# Editing a minibinder for a bifunctional nuclease family protein

The target is a bifunctional nuclease family protein from Halobacteria.

Target sequence: MLNARIKGVGAAGDDAHAVVVEAGDRYLPIMITGDQARSIQVGVSDETFERPLTHDLLLNTVNEMGGAVDRIVIDDLMNGTFYAKVHVERYDGGEREEFTIDARPSDAAALATRTECPIEVAENVMEEAGRTEDEIEFRDI

Starting binder: SMMRGFKLIFKFHVYLRRVQEGELTYDEALEIALIFMKEFKEVGDELWYNWAKDVYEEVLKEKNQ

A model of the two together, with the target as the first chain:
Amino acid sequence: MLNARIKGVGAAGDDAHAVVVEAGDRYLPIMITGDQARSIQVGVSDETFERPLTHDLLLNTVNEMGGAVDRIVIDDLMNGTFYAKVHVERYDGGEREEFTIDARPSDAAALATRTECPIEVAENVMEEAGRTEDEIEFRDI
Amino acid sequence: SMMRGFKLIFKFHVYLRRVQEGELTYDEALEIALIFMKEFKEVGDELWYNWAKDVYEEVLKEKNQ
């Protein structure tokens, strides 16, 4: 697993959006919708006065049940589709419980930007779809 | 803000792991628990404030045994 961060979200041509995940000197551009990009950007900014989004409700629900997001992982790429996992933990009577939940990379990223949890990328995903800085065309918001 | 609350809860879970794994002295664990209690009170999160308080009280009991 590679340690990663959200480089940013932005336009990827006409009406197309991407989230860019960075690990070391390589970049993973993942195509997303405008609404998905908006939610990730809200997670980056603390000063946005917007109504709670679904991702906020999800985190509130997890936290009210005594859990927390532990990390997210972009762990697979199949037929051009990226897959992610959200790892959730909860302490119950001094025992740590772990849950692994399938998620879209856009939803996982939206949770990670809100919590600042670790982000990981599988090495085979980065090998297959990773780009160098010179190969990526990215315009910030 | 809501985002401060989410980040604070993640950090508290990292702290809980450190306590459970014996990475902290009793005094270190007590001091950090008090910091989390203050922080959760400032963001108005009563559930997680009470959890941090429960951790403080449990560590204190263990120290005094």
């Amino acid at each position: 697993m590679l340690n990663a961060r959200i480089k940013g979200v932005g336009a990827a041509g006409d009406d197309a959006h991407a989230v860019v995940v960075e690990a070391g000197d390589r970049y993973l551009p993942i195509m997303i919708t405008g609404d998905q990009a908006r939610s990730i950007q809200v997670g980056v900014s603390d000063e946005t006065f917007e109504r709670p989004l679904t991702h906020d409700l999800l985190l509130n629900t997890v936290n009210e049940m005594g859990g927390a997001v532990d990390r997210i992982v972009i762990d697979d790429l199949m037929n051009g589709t990226f897959y992610a996992k959200v790892h959730v933990e909860r302490y119950d009577g001094g025992e740590r419980e772990e849950f692994t939940i399938d998620a879209r990379p856009s939803d996982a990223a939206a949770l990670a930007t809100r919590t600042e949890c670790p982000i990981e990328v599988a090495e085979n995903v980065m090998e297959e779809a990773g780009r160098t800085e010179d190969e990526i065309e990215f315009r910030d918001i | 803000s809501m985002m401060r609350g989410f980040k604070l809860i993640f950090k508290f879970h990292v702290y809980l792991r450190r306590v459970q794994e014996g990475e902290l002295t009793y005094d270190e664990a007590l001091e950090i628990a008090l910091i989390f209690m203050k922080e959760f009170k400032e963001v108005g999160d009563e559930l997680w404030y009470n959890w941090a308080k429960d951790v403080y009280e449990e560590v204190l009991k263990e120290k005094n045994q």

All structures and binding changes here are computed predictions, not laboratory measurements.

## Phe10 to Leu and Arg17 to Leu

Would dropping the mutant with Phe10 to Leu and Arg17 to Leu mean missing a better binder?

Prediction: No, binding declines. In the starting binder's first helix, Phe10 rests on the target's Asp70, Cys117 and Pro118, while Arg17 forms salt bridges with target Asp70 and Glu89. The mutant cannot be placed reliably. Lost ring surface or lost charge pairing could be responsible. The starting design remains the current lead.

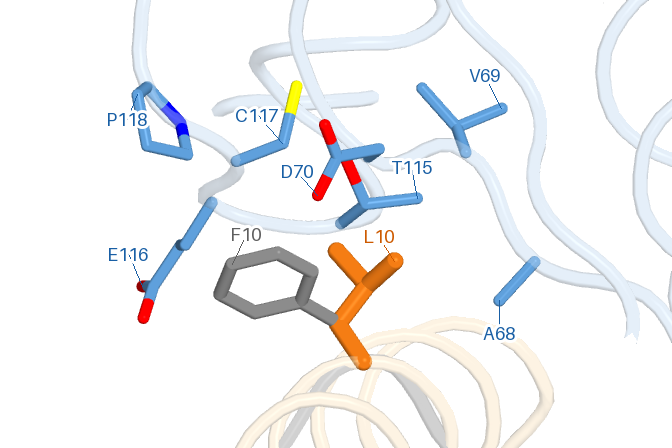
Phe10 to Leu, overlaid on the starting pose near target Asp70, Cys117 and Pro118, with the old side chain gray, the new one orange and target residues blue. Throughout, dashed lines are the polar contacts of just the one model drawn; the discussion ignores those that don't recur across predictions.

## Leu16 to Val and Gln20 to Phe

Do Leu16 to Val and Gln20 to Phe make a better or a worse binder?

Prediction: A much better binder. Both positions lie late in the first helix and touch target Tyr91 before and after. Phe20 gives up glutamine's hydrogen bond to the target's Gly94 backbone and lies against that residue instead, while binder Glu21 gains a salt bridge with target Arg96. An aromatic partner may suit Tyr91, though neither edit is tested alone. This mutant becomes the current lead.

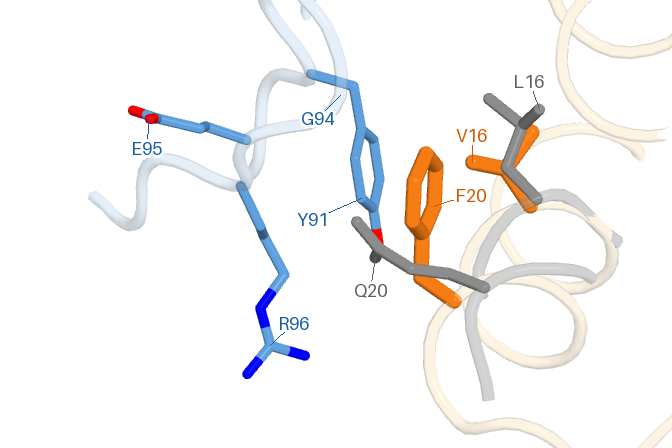
Gln20 to Phe and Leu16 to Val, with target Tyr91, Gly94 and Arg96.

## His13 to Phe and Val16 to Leu

How would you characterise the binding outcome of His13 to Phe with Val16 to Leu?

Prediction: Impaired binding. His13, midway along the first helix, hydrogen bonds to target Asp70. Phenylalanine cannot, and lies along the target's strands at Gly67, Ala68 and Glu89 through Tyr91. Leu16 still meets target Tyr91, but binder Glu21 loses its salt bridge. The missing polar contacts may matter, and neither edit is kept.

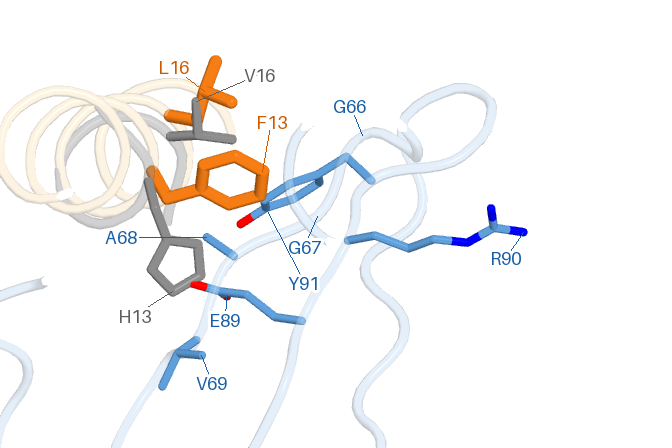
His13 to Phe and Val16 to Leu, with target Gly67, Ala68, Glu89 and Tyr91.

## Met2 to Tyr, Phe10 to Tyr and Trp48 to Tyr

Are Met2 to Tyr, Phe10 to Tyr and Trp48 to Tyr harmful or helpful to the complex?

Prediction: Roughly neutral. Neither residue at binder position 2 holds a steady contact, and Tyr10 keeps most of phenylalanine's neighbours. In the third helix, Tyr48 preserves tryptophan's hydrogen bond to the target's Asn63 backbone but leaves Gly66 and Gly67. The replacements seem to do similar jobs, and the current lead stays.

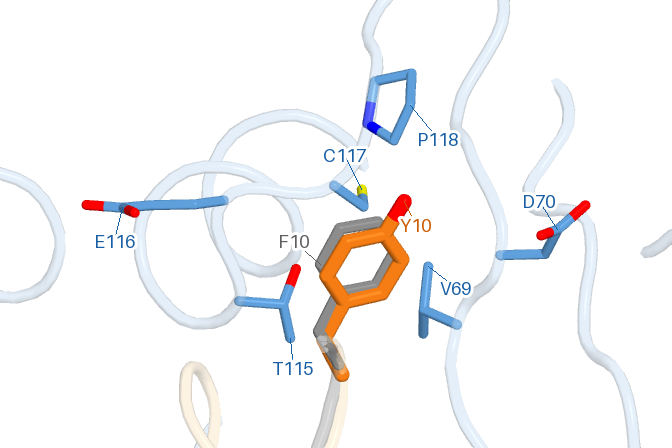
Phe10 to Tyr, with target Asp70, Cys117 and Pro118.

## His13 to Phe

If I leave His13 to Phe alone off the panel, do I miss a better binder?

Prediction: No, binding falls sharply. The binder's hydrogen bond to target Asp70 is removed, and no dependable pose emerges. The loss is larger than when Val16 to Leu accompanies this edit, suggesting that the ring's effect depends on the rest of the binder. The current lead keeps His13.

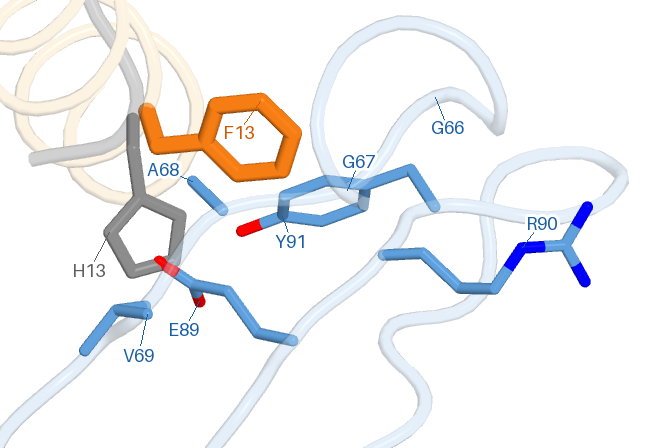
His13 to Phe, with target Gly67, Ala68, Glu89 and Tyr91.

## Met2 to Tyr, His13 to Phe and Trp48 to Tyr

Could you assess whether Met2 to Tyr, His13 to Phe and Trp48 to Tyr give a better or a worse binder?

Prediction: A better binder. Tyr2 now reaches target Pro52 and Asp56. Phe13 gives up the bond to target Asp70 and spreads over Gly66, Gly67, Ala68, Glu89 and Tyr91, while Tyr48 keeps the backbone bond to target Asn63.

Phe13 covers the very glycines that Trp48 touched, so the smaller Tyr48 may make room for it. That could explain why Phe13 fares poorly in the mutants retaining Trp48, although Tyr2 may also contribute. All three edits enter the current lead.

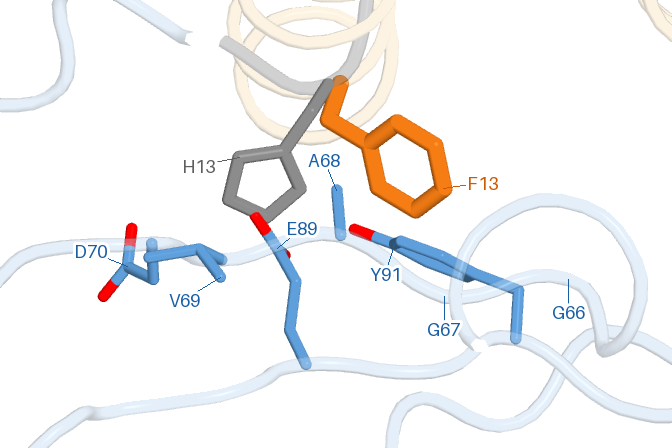
His13 to Phe, with target Gly66, Gly67, Ala68, Glu89 and Tyr91.

## Phe20 to Asn

What is the binding outcome of Phe20 to Asn?

Prediction: Severely impaired binding. The binder's Phe20 sits against target Tyr91 and Gly94, and with asparagine there the complex has no convincing arrangement. A short, polar side chain probably cannot cover the tyrosine as a ring does. Phe20 stays.

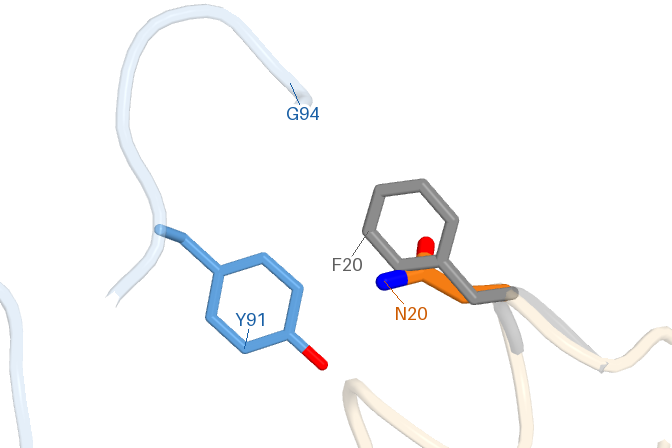
Phe20 to Asn, overlaid on the current lead's pose beside target Tyr91 and Gly94.

## Gly5 to Arg

Is Gly5 to Arg harmful or helpful to the complex with the target?

Prediction: Helpful. Gly5, early in the first helix, has no lasting target contact. Arginine reaches a target helix, hydrogen bonding to Asn60 and forming a salt bridge with Glu64. Binder Tyr2 also gains hydrogen bonds to target Asp56 and the Phe49 backbone, though binder Lys7 loses its pairing with target Glu116. A long, positive side chain appears to suit this acidic spot, and Arg5 joins the current lead.

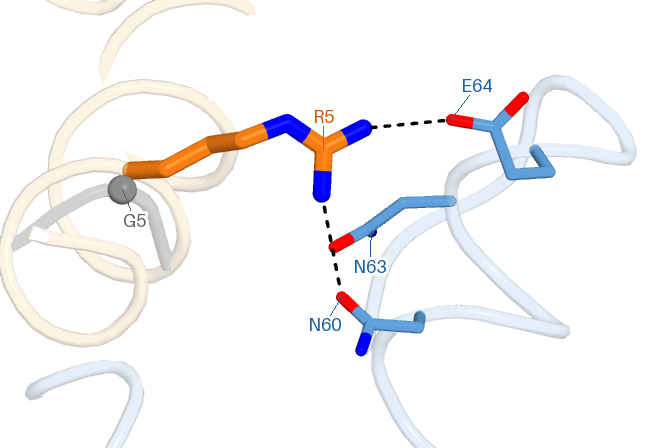
Gly5 to Arg, with target Asn60, Asn63 and Glu64.

## Phe6 to Met

Would cutting Phe6 to Met from the panel cost me a better binder?

Prediction: No, binding declines steeply. The binder's Phe6 spans two helical stretches of the target, touching Asp56, Leu59 and Asn60 on one and Arg114 and Thr115 on the other. Methionine retains only Asp56 and Leu59. Although hydrophobic, its narrow, flexible chain seems unable to fill the same space. Phe6 is retained.

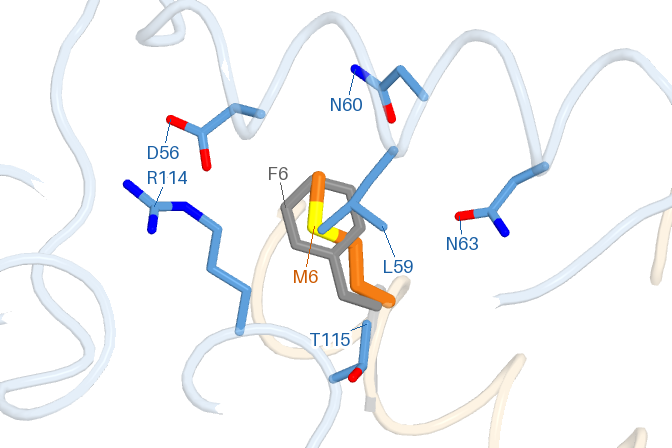
Phe6 to Met, with target Asp56, Leu59, Asn60, Arg114 and Thr115.

## Phe13 to Tyr and Phe20 to Tyr

Is the binder better or worse with Phe13 to Tyr and Phe20 to Tyr?

Prediction: Worse. Tyr13 keeps most of phenylalanine's packing and adds hydrogen bonds to the target backbone at Gly66 and Gly67. Tyr20 stays on target Tyr91 and also touches Gly94, while binder Trp51 loses target Gly66. These contacts do not readily explain the decline, though burying a hydroxyl can cost more than its bonds repay. Both phenylalanines stay.

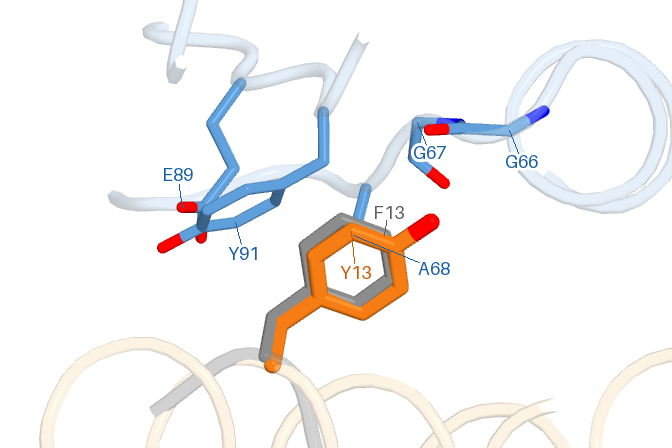
Phe13 to Tyr, with target Gly66, Gly67, Glu89 and Tyr91.

## Thr25 to Ser, Asp45 to Ser and Leu47 to Phe

How would you describe binding after Thr25 to Ser, Asp45 to Ser and Leu47 to Phe?

Prediction: Essentially unchanged. Binder positions 25 and 45 sit in loops, without steady target contacts before or after. In the third helix, Phe47 touches target Gly66 where leucine touched Glu64, and binder Arg5 loses its salt bridge to Glu64. That bridge may therefore be only part of arginine's value. None of these edits is carried forward.

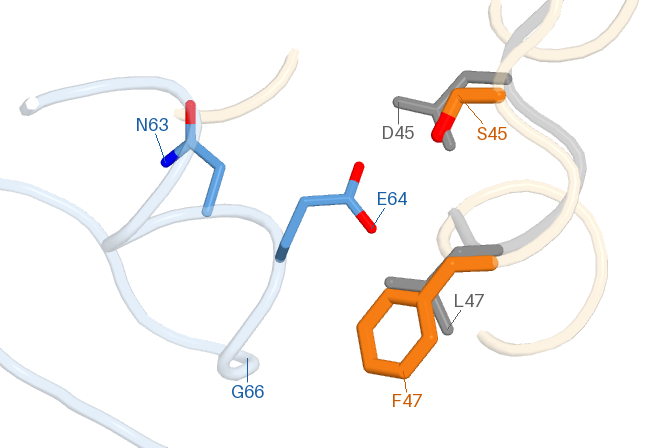
Leu47 to Phe and Asp45 to Ser, with target Asn63, Glu64 and Gly66.

## Lys53 to Leu

Does Lys53 to Leu harm or help the complex?

Prediction: Neither, it is about neutral. This position in the binder's third helix makes no stable target contact with either side chain, which probably explains why removing its charge matters little. The current lead is unchanged.

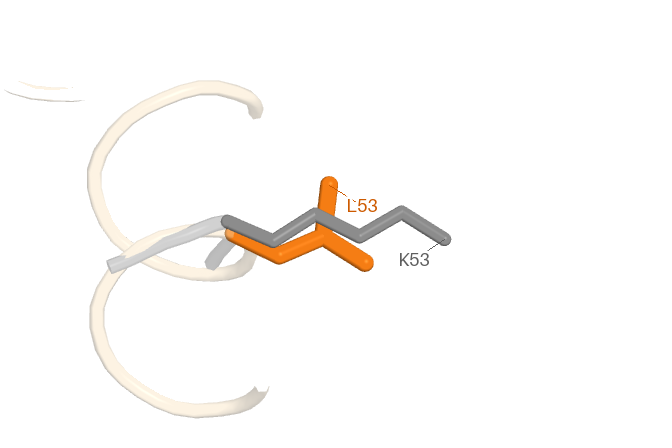
Lys53 to Leu, with no target residue near enough to be drawn.

## Arg5 to His, Phe10 to Thr and Arg17 to Lys

Would I overlook a better binder by skipping Arg5 to His, Phe10 to Thr and Arg17 to Lys?

Prediction: No, binding drops greatly. His5 loses arginine's links to target Asn60 and Glu64. Thr10 touches only target Cys117, where the ring also covered Glu116 and Pro118. Lys17 gains a salt bridge with target Asp70 but, like arginine, sits near the positive Arg96. The shorter side chains at 5 and 10 are plausible causes, though their effects cannot be separated. The mutant is set aside.

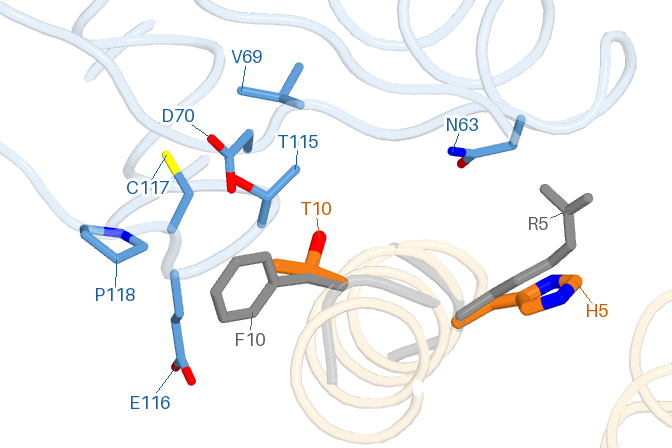
Phe10 to Thr and Arg5 to His, with target Asn63, Glu116, Cys117 and Pro118.

## Ile9 to Thr, Phe13 to Ala and Val16 to Trp

Would you expect a better or a worse binder from Ile9 to Thr, Phe13 to Ala and Val16 to Trp?

Prediction: A far worse binder. In the current lead, Ile9 meets target Asn63, Phe13 covers the target's strands and Val16 touches target Tyr91. The mutant finds no trustworthy placement. Alanine may leave a gap, tryptophan may crowd Tyr91, and threonine offers less nonpolar surface, but no single cause is established. All three edits are discarded.

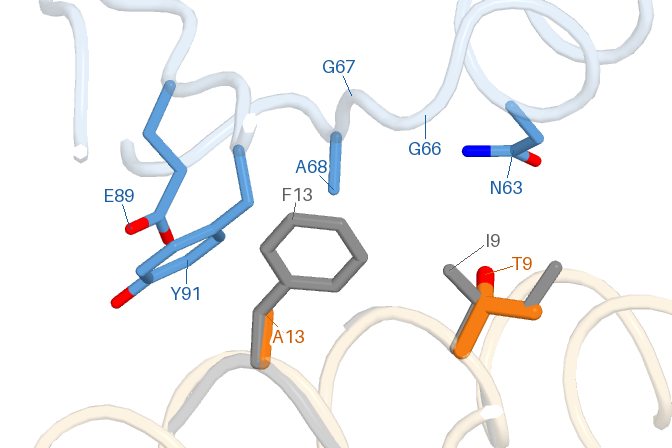
Phe13 to Ala and Ile9 to Thr, overlaid on the current lead's pose near target Asn63, Gly67 and Tyr91.

## Phe6 to Leu, Phe13 to Tyr and Leu47 to Glu

What happens to binding with Phe6 to Leu, Phe13 to Tyr and Leu47 to Glu?

Prediction: It is badly impaired. The pose is too uncertain for new contacts to be read. Leu6 removes the ring spanning target Leu59 and Arg114, Tyr13 adds a hydroxyl near the target's glycines, and Glu47 puts a negative charge where leucine touched target Glu64. Any of these could contribute, and the current lead stands.

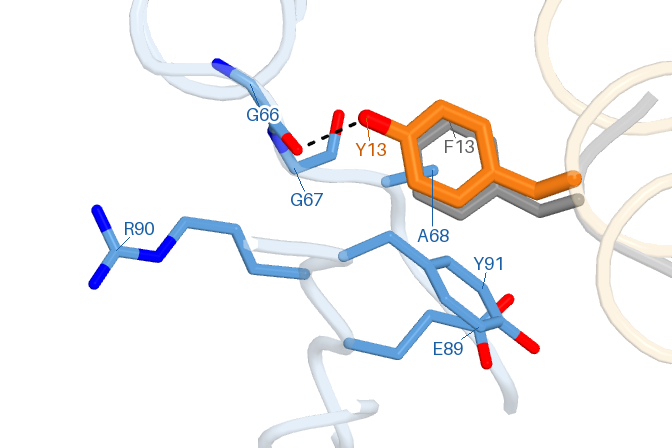
Phe13 to Tyr, with target Gly66, Gly67, Glu89 and Tyr91.

## Phe10 to Tyr

Taken alone, is Phe10 to Tyr harmful or helpful?

Prediction: Roughly neutral. The binder's ring stays against target Cys117 and Pro118, losing only Glu116. As in the earlier mutant with Tyr10, the hydroxyl seems tolerated without adding anything. The current lead keeps Phe10.

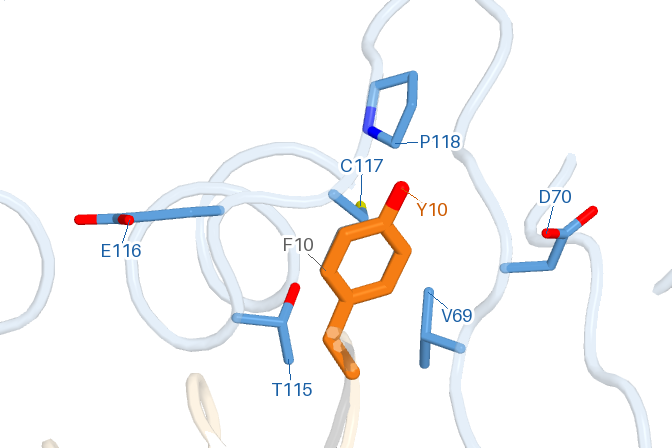
Phe10 to Tyr, with target Glu116, Cys117 and Pro118.

## Arg5 to Phe

Would omitting Arg5 to Phe from the panel mean missing a better binder?

Prediction: No, binding weakens greatly. Phenylalanine trades the hydrogen bond to target Asn60 and the salt bridge with Glu64 for packing against Asn63. Binder Asp45 also ends up near the like-charged target Glu64. This polar site seems to reward reach and positive charge over bulk, so Arg5 stays.

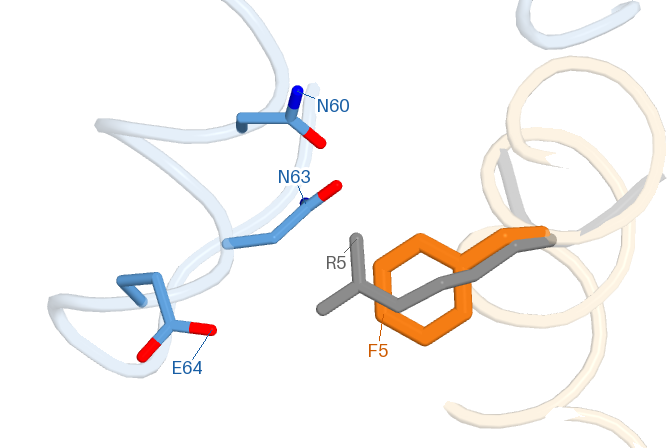
Arg5 to Phe, with target Asn60, Asn63 and Glu64.

## What does this target want from a binder?

The best design overall carries Met2 to Tyr, Gly5 to Arg, His13 to Phe, Leu16 to Val, Gln20 to Phe and Trp48 to Tyr. It is predicted to bind far better than the start, through a confidently modelled interface.

Final binder: SYMRRFKLIFKFFVYVRRVFEGELTYDEALEIALIFMKEFKEVGDELYYNWAKDVYEEVLKEKNQ

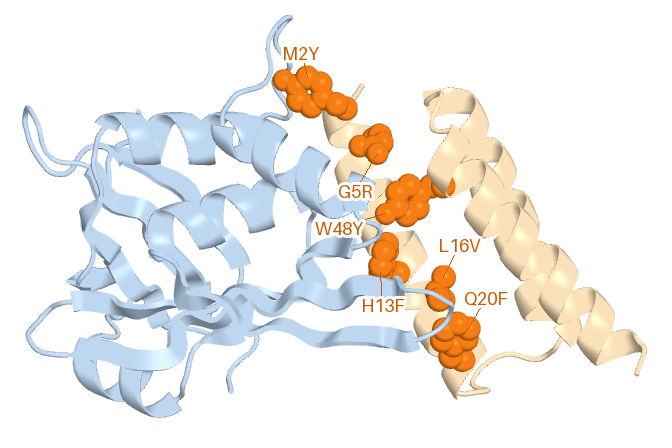
The whole final complex, with the target pale blue, the binder pale orange and side chains that differ from the start as orange spheres.

The predictions favor a row of aromatic rings along the binder's first helix. Phe6 spans target Leu59 and Arg114, phenylalanine or tyrosine at 10 covers target Cys117 and Pro118, and Phe20, alongside Val16, meets target Tyr91. Phe13 suits the surface around target Gly67, but is favored only in the company of Tyr2 and Tyr48.

They also favor polar anchors: Arg5 for target Asn60 and Glu64, Tyr2 for target Asp56, and Tyr48 for the target's Asn63 backbone.

The predictions argue against methionine at binder position 6, asparagine at 20, phenylalanine at 5, and tyrosines at 13 and 20 together. Mutants that shrink the rings at 10 or 13 also fare poorly, though always alongside other edits, while changes away from the interface offer no predicted gain.